# Tuning a nanobody against Cse2/CasB

The target is Cse2/CasB, a subunit of the bacterial type I-E CRISPR Cascade complex. The site spans helices and loops that mix charged and aromatic side chains.

Target sequence: MSVELPDFVALRARFESEAFSNGARAELRRLPDMESVALCPALYRLFPGQKPDDRHLRLAFLLPCCKHDAKAKSLGTQLAKAKVSEARVLQVARAHSPLDLIQLRRLLTHAEPAVNWAEFGKTLWYWGDRARRQLVEDYYLAQFPLAKGAQQ

Starting nanobody: QVQLVETGGGLVQPGGSLRLSCTASGYTISSSASNWVRQAPGKGLEWLSGIGEITGRTYYVDSVKGRFTISRDNAKNTLYLQMNSLQPDDTAVYFCARGSGGYRDIEYFDYWGQGTQVTVSS

Modelled complex:
């Protein structure tokens, strides 16, 4: 048995494609929670010929929220740049599944940041305590960057 | 602080059964994916089984399908592995591990128990 990672950039491109349809995009945007993703027909259009698991559900749930930019920094950095409040970032990080991703989706729908889907997709695939800690760390490091030598 | 403690290992004859338990503290077990991993003497880590936190679906490596059953009791904050039809090559230290959001990808598991020894021999 082998596990292959999805091509996350191609997945986002599929979401944007005309073949995917506006109806399928709307289905994903209207999902109320993580449990409902498994019953969403658009999930099976994203992953044709595959048997989706909880990792696929996480991808589909967050897929509508962010545009792809191969040069984008980490999500935490992008949220700091977008001036998303500390309270909202911490609300995501302190929540447990599935509330954490529900809160993240709400935050991203509002902020609409660009992300590098090669990295962001992998983050969602392995979403958990490490990803939540990394989100907080990257957010605050962007708020308090190391001073560059001012007289350099 | 997150802690996982395995119990239920021991010596069993070929064809026998054991039920392993893994009690979680410091977090709610249903809030993350949960996994069983084993390490046979002189071998690397082998992922055996996982249970997802969203739907509760279960997953198995082919070598244990039909013999092993993963389950979770949320009220007791405990993960189980029912092992049937045990054979000598099932001899290993068995660990439970919390997934950092995924099953099978051992390098992404963030918390591990200390392990419990299972020995299958006559």
């Amino acid at each position: 048995m082998s596990v292959e990672l999805p091509d996350f950039v191609a997945l986002r491109a599929r979401f944007e494609s005309e073949a995917f349809s506006n109806g399928a995009r709307a289905e994903l945007r209207r999902l109320p929670d993580m449990e409902s993703v498994a019953l969403c027909p658009a999930l099976y259009r994203l992953f044709p010929g595959q048997k989706p698991d909880d990792r696929h559900l996480r991808l589909a749930f967050l897929l509508p929220c962010c545009k792809h930019d191969a040069k984008a920094k980490s999500l935490g950095t992008q949220l700091a740049k977008a001036k998303v409040s500390e309270a909202r970032v911490l609300q995501v990080a302190r929540a447990h599944s599935p509330l954490d991703l529900i809160q993240l989706r709400r935050l991203l729908t509002h902020a609409e940041p660009a992300v590098n889907w090669a990295e962001f997709g992998k983050t969602l695939w392995y979403w958990g305590d490490r990803a939540r800690r990394q989100l907080v760390e990257d957010y605050y490091l962007a708020q308090f960057p190391l001073a560059k030598g001012a007289q350099q | 602080q997150v802690q996982l403690v395995e119990t239920g290992g021991g010596l069993v004859q070929p064809g026998g059964s054991l039920r392993l338990s893994c009690t979680a503290s410091g977090y709610t077990i249903s809030s993350s994916a949960s996994n069983w991993v084993r390490q046979a003497p002189g071998k690397g880590l082998e992922w055996l089984s996982g249970i997802g936190e969203i739907t509760g679906r279960t997953y198995y490596v082919d070598s244990v399908k039909g013999r092993f059953t993963i389950s979770r009791d949320n009220a007791k904050n405990t993960l189980y592995l029912q092992m049937n039809s045990l054979q000598p090559d099932d001899t290993a230290v068995y660990f439970c591990a919390r997934g950092s959001g995924g099953y099978r990808d051992i390098e992404y598991f963030d918390y591990w128990g200390q392990g419990t020894q299972v020995t299958v021999s006559s």

Every structure and binding effect here is computed rather than measured. Numbering runs sequentially along each chain, not by an antibody scheme. Each round changes the incumbent, the best nanobody so far.

## Round 1: Ser100Arg

Q: Ser100 in CDR3 grazes target Tyr126, Trp127 and Gly128. What does arginine do here?

A: The change is predicted to be deleterious. No reliable pose emerges, perhaps because the long side chain lacks room.

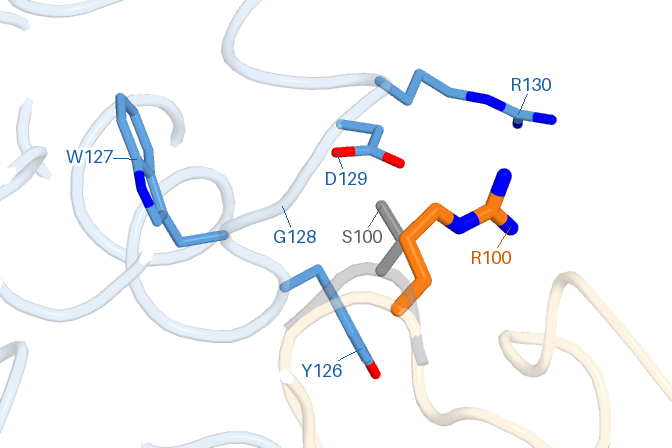
Ser100Arg, with the old side chain gray, the new one orange and target Tyr126 through Arg130 blue. Each close-up shows one of several predicted models, with close polar atoms joined by dashes; the text counts only contacts that most of the models share.

## Round 2: Ile54Glu

Q: Ile54 in CDR2 rests against target Met34 and Asp54, its backbone hydrogen-bonding to the latter. How does glutamate fare?

A: The prediction is strongly deleterious, with no dependable pose. A negative charge probably suits neither the nonpolar methionine nor the acidic aspartate.

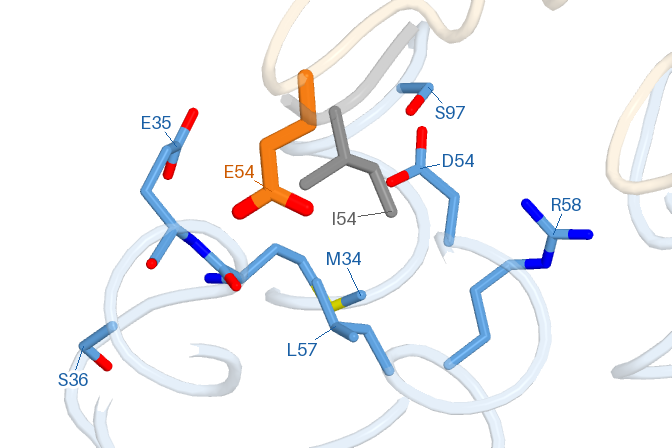
Ile54Glu laid onto the earlier pose, near target Met34 and Asp54.

## Round 3: Glu53Asp

Q: Glu53 in CDR2 forms a salt bridge with target Arg58 and hydrogen bonds with target Ser97 and Asp54. What if it is shortened?

A: This is predicted to be neutral, so the incumbent stays. Aspartate keeps those bonds, which likely matter more than the packing lost at target Ser97 and His96.

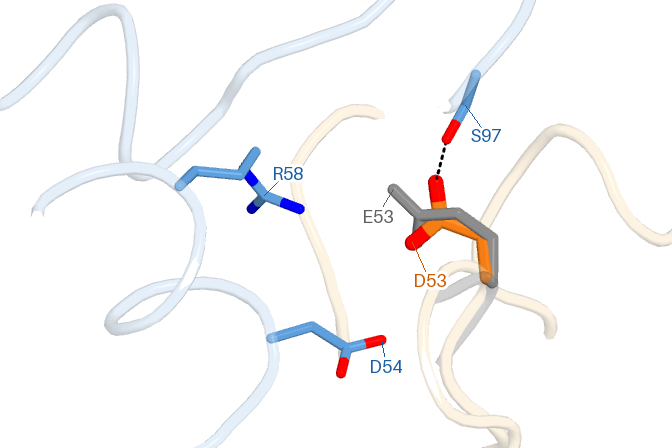
Glu53Asp with target Asp54, Arg58 and Ser97.

## Round 4: Ser31Gln

Q: Ser31 in CDR1 lies against target His96. What follows from glutamine?

A: Predicted to be beneficial, it enters the incumbent. Glutamine keeps the packing and adds a hydrogen bond to that histidine, plausibly through its longer reach.

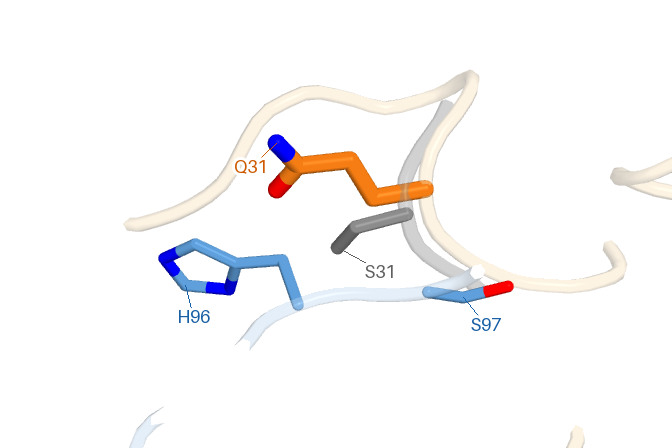
Ser31Gln with target His96 and Ser97.

## Round 5: Gly102Phe

Q: Gly102 in CDR3 brushes target Arg55, Arg58 and Trp125. What does an aromatic ring do?

A: Its predicted effect is deleterious. The pose becomes uncertain, suggesting that the loop needs glycine's small size or backbone freedom.

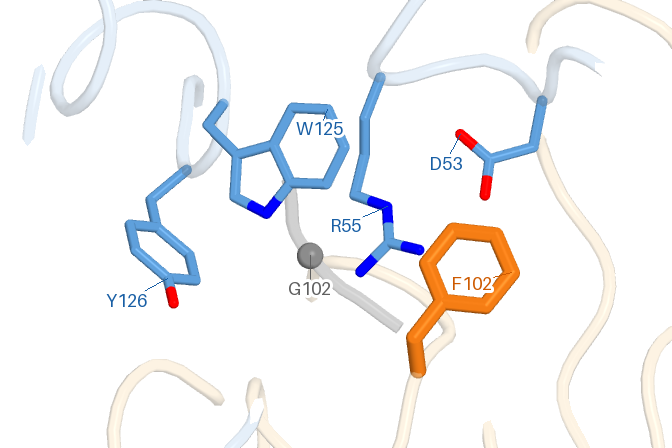
Gly102Phe laid onto the earlier pose, near target Arg55, Trp125 and Tyr126.

## Round 6: Tyr108Leu

Q: Tyr108 in CDR3 leans on target Tyr126. How does leucine compare?

A: It is predicted to be strongly deleterious, leaving no trustworthy pose. Though hydrophobic, branched leucine probably cannot reproduce the contact between two aromatic rings.

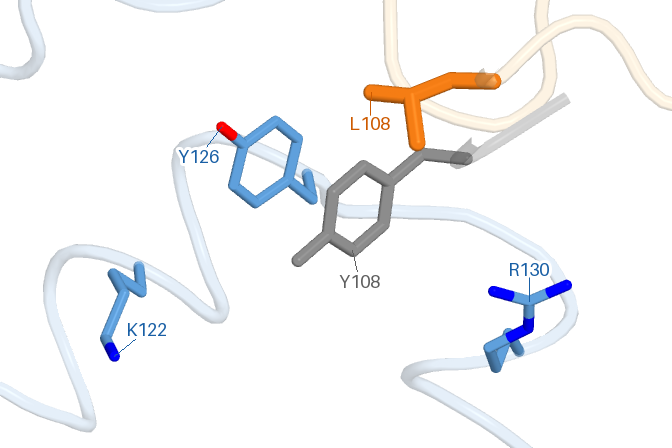
Tyr108Leu with target Lys122, Tyr126 and Arg130.

## Round 7: Ile54Leu

Q: Binder Ile54 touches target Met34 and Asp54. What about its isomer?

A: The predicted result is neutral, and isoleucine stays. Leucine holds the aspartate but loses the methionine, while binder Gly101 loses its bond to target Trp127. Similar size and hydrophobicity apparently suffice.

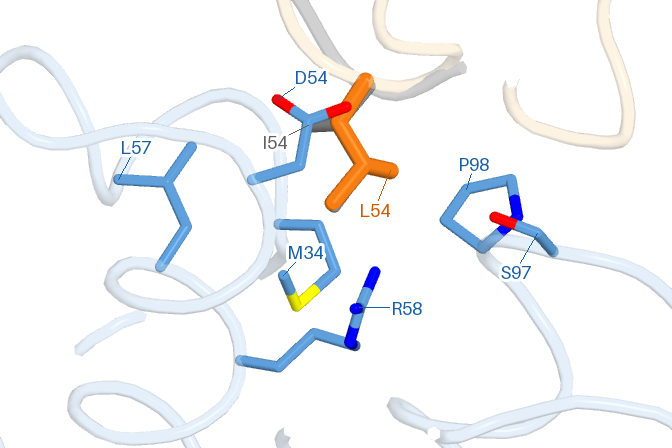
Ile54Leu with target Met34, Asp54 and Leu57.

## Round 8: Gly102Ile

Q: What happens when isoleucine replaces binder Gly102, which lightly contacts target Arg55, Arg58 and Trp125?

A: A strongly deleterious effect is predicted. No convincing pose is found, and crowding or backbone strain may be responsible.

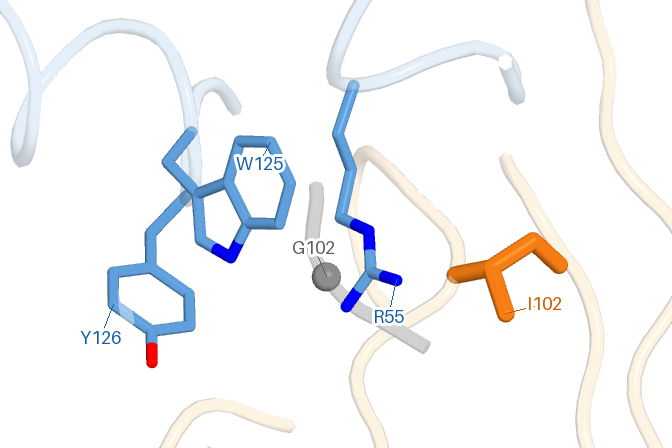
Gly102Ile laid onto the earlier pose, near target Arg55, Trp125 and Tyr126.

## Round 9: Glu53Tyr

Q: Binder Glu53 pairs with target Arg58 but sits near the like charge of target Asp54. How does uncharged tyrosine do?

A: It is predicted to be deleterious. The salt bridge becomes a hydrogen bond, and binder Thr55 and Asp105 lose bonds to target Asp54 and Arg55, respectively. Since aspartate is tolerated, negative charge seems useful here.

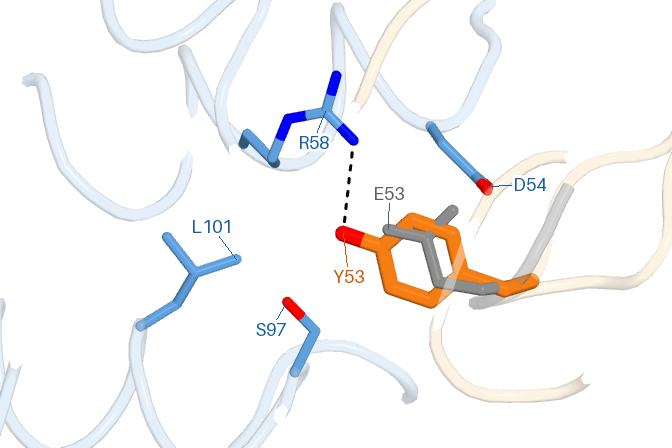
Glu53Tyr with target Asp54, Arg58 and Ser97.

## Round 10: Tyr59Asn

Q: Tyr59 in CDR2 sits against target Asp53. What does the smaller asparagine do?

A: The prediction is neutral, and the incumbent stands. Asparagine makes no lasting contact, and binder Gly101 loses its bond to target Trp127. The ring appears to contribute little.

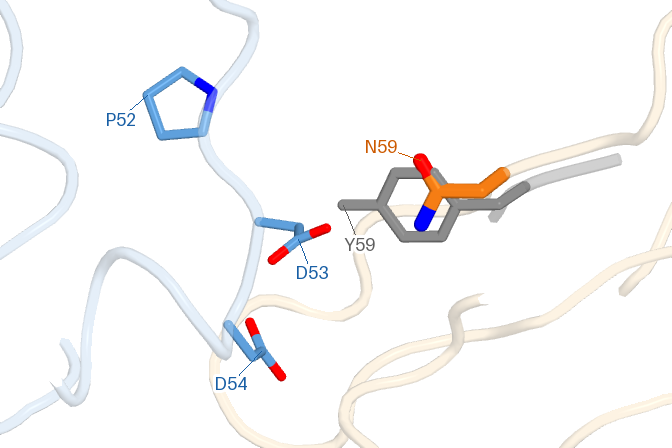
Tyr59Asn with target Pro52, Asp53 and Asp54.

## Round 11: Ile54Lys

Q: What if binder Ile54, against target Met34 and Asp54, becomes positively charged?

A: Lysine is predicted to be strongly deleterious, and the pose is unresolved. With both charges disfavored and leucine tolerated, the position likely needs a hydrophobic side chain.

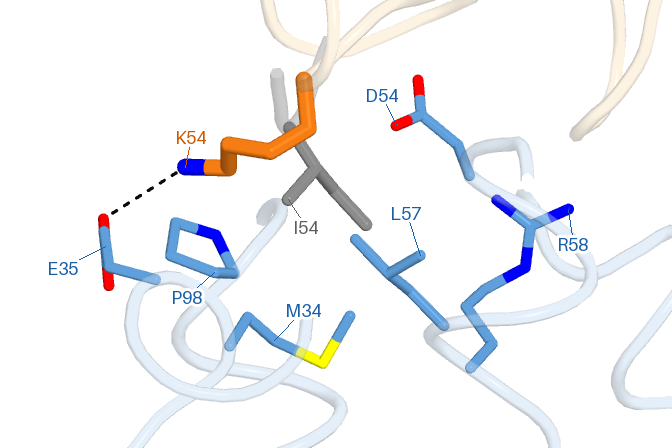
Ile54Lys with target Met34, Glu35 and Asp54.

## Round 12: Thr55Arg

Q: Thr55 in CDR2 hydrogen-bonds to target Asp54 through both backbone and side chain. How does arginine compare?

A: The predicted outcome is deleterious. Arginine forms a salt bridge with that aspartate and touches target Ala38 and Leu57, but these gains seemingly do not repay the two original bonds.

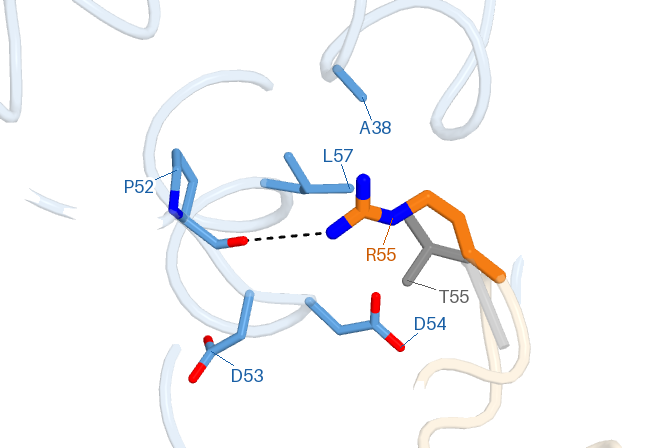
Thr55Arg with target Ala38, Asp54 and Leu57.

## Round 13: Gly101Thr

Q: The backbone of Gly101 in CDR3 hydrogen-bonds to target Arg58 and Trp127. What does threonine bring?

A: A strongly deleterious result is predicted, without a credible pose. A branched side chain may disturb this close backbone approach.

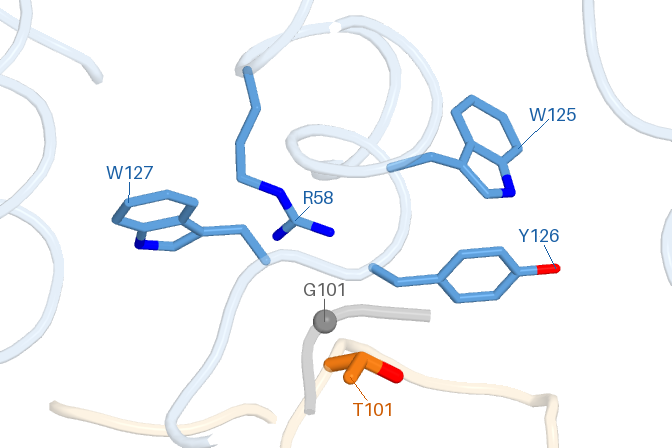
Gly101Thr with target Arg58 and Trp127.

## Round 14: Arg98Gly

Q: Arg98 in CDR3 makes a salt bridge with target Asp129. What happens without its side chain?

A: The change is predicted to be beneficial and is carried forward. Glycine makes no steady contact, but binder Asp110 gains a salt bridge with target Arg130, and binder Tyr111 a hydrogen bond to target Asp129. Binder Asp105 loses its bridge to target Arg55. Removing arginine may let the loop settle into a better overall fit.

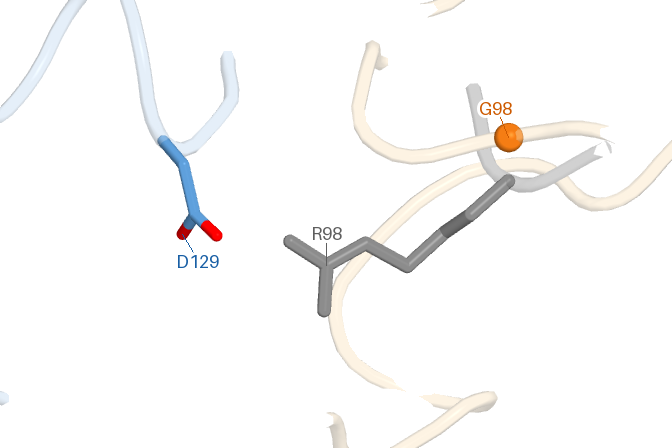
Arg98Gly with target Asp129.

## Round 15: Gly102Ile

Q: In the new incumbent, Gly102 skims target Arg55, Arg58, Trp125 and Tyr126. How does isoleucine fare now?

A: Again the prediction is strongly deleterious. Isoleucine meets target Tyr126, but binder Tyr103 and Tyr108 lose hydrogen bonds to target Asp53 and Lys122, respectively. Its bulk probably displaces these neighbors.

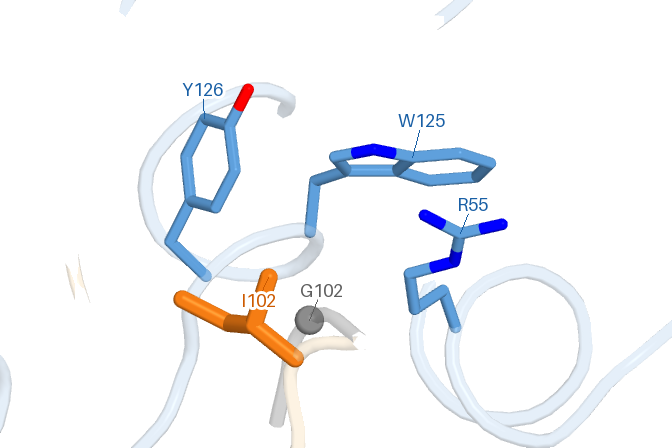
Gly102Ile with target Arg55, Trp125 and Tyr126.

## Round 16: Gly101Thr

Q: Binder Gly101 still bonds to target Arg58 and Trp127. What does threonine do in this incumbent?

A: It is predicted to be strongly deleterious. Both backbone bonds survive and new hydrogen bonds appear, while binder Ile54 loses packing against target Arg58. These contacts do not explain so large a penalty.

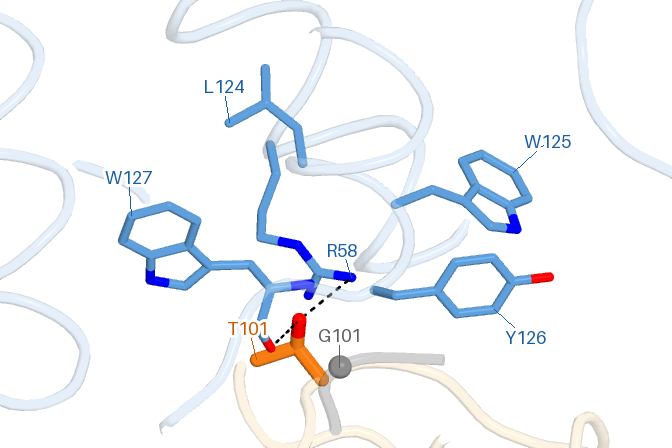
Gly101Thr with target Arg58, Tyr126 and Trp127.

## Round 17: Gln31Asp

Q: Binder Gln31 now rests on target His96 without a hydrogen bond. What about aspartate?

A: The predicted effect is beneficial, and the incumbent takes it. Aspartate keeps the packing and hydrogen-bonds to target His96 and the backbone of target Ser97. Its short carboxylate-bearing side chain seems well placed to reach both.

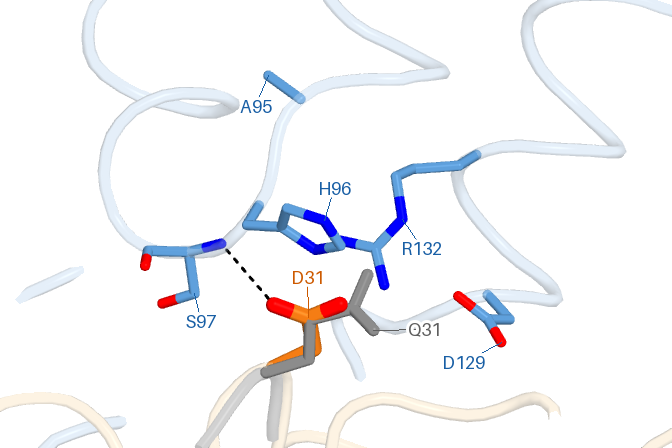
Gln31Asp with target His96, Ser97 and Arg132.

## Round 18: Ser32Val

Q: Ser32 in CDR1 has no persistent target contact. What does valine do there?

A: Valine is predicted to be strongly deleterious, so serine stays. Its faint contact with target Trp127 and Gly128 leaves the result unexplained.

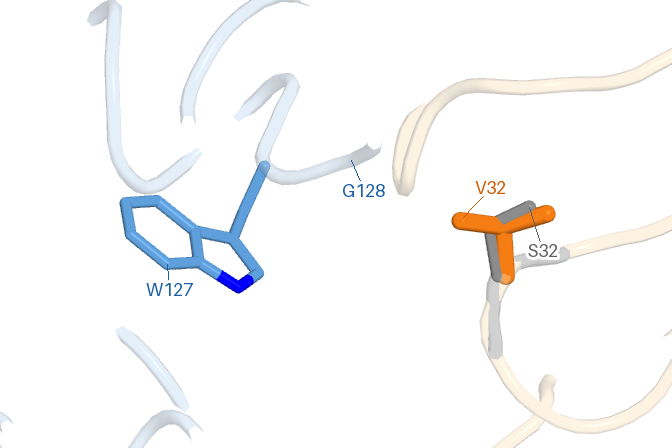
Ser32Val with target Trp127 and Gly128.

## The final design: Ser31Asp/Arg98Gly

The best design comes from round 17. It is predicted to be far better than the start, with a confidently modelled interface.

Final sequence: QVQLVETGGGLVQPGGSLRLSCTASGYTISDSASNWVRQAPGKGLEWLSGIGEITGRTYYVDSVKGRFTISRDNAKNTLYLQMNSLQPDDTAVYFCAGGSGGYRDIEYFDYWGQGTQVTVSS

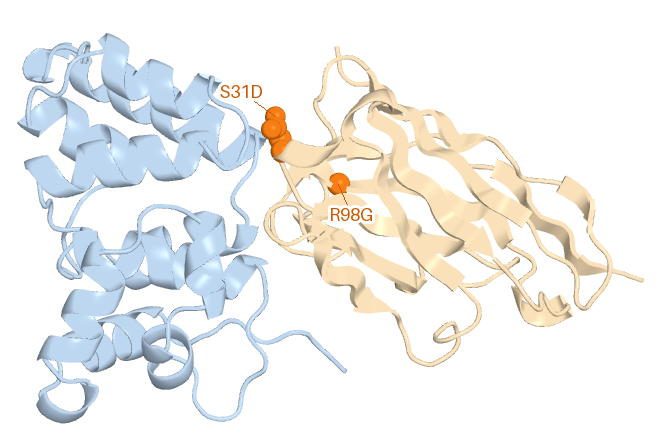
The final complex, with the target pale blue, the binder pale orange and Ser31Asp/Arg98Gly as orange spheres.

## What this target wants

In CDR1 and CDR2, the predictions favor aspartate at binder position 31 for target His96 and Ser97, an acid at 53 for target Arg58, and isoleucine or leucine at 54 followed by threonine at 55 for target Asp54. Binder position 59 looks more forgiving.

In CDR3, they favor glycines at 101 and 102 and tyrosine at 108 against target Tyr126. Glycine is preferred to arginine at 98, apparently helping binder Asp110 and Tyr111 engage target Arg130 and Asp129.

On the binder, the predictions argue against charge at 54, tyrosine at 53, arginine at 55 or 100, added bulk at 101 or 102, leucine at 108 and valine at 32. They seem to reward the fit of a whole loop more than extra contacts at any one residue.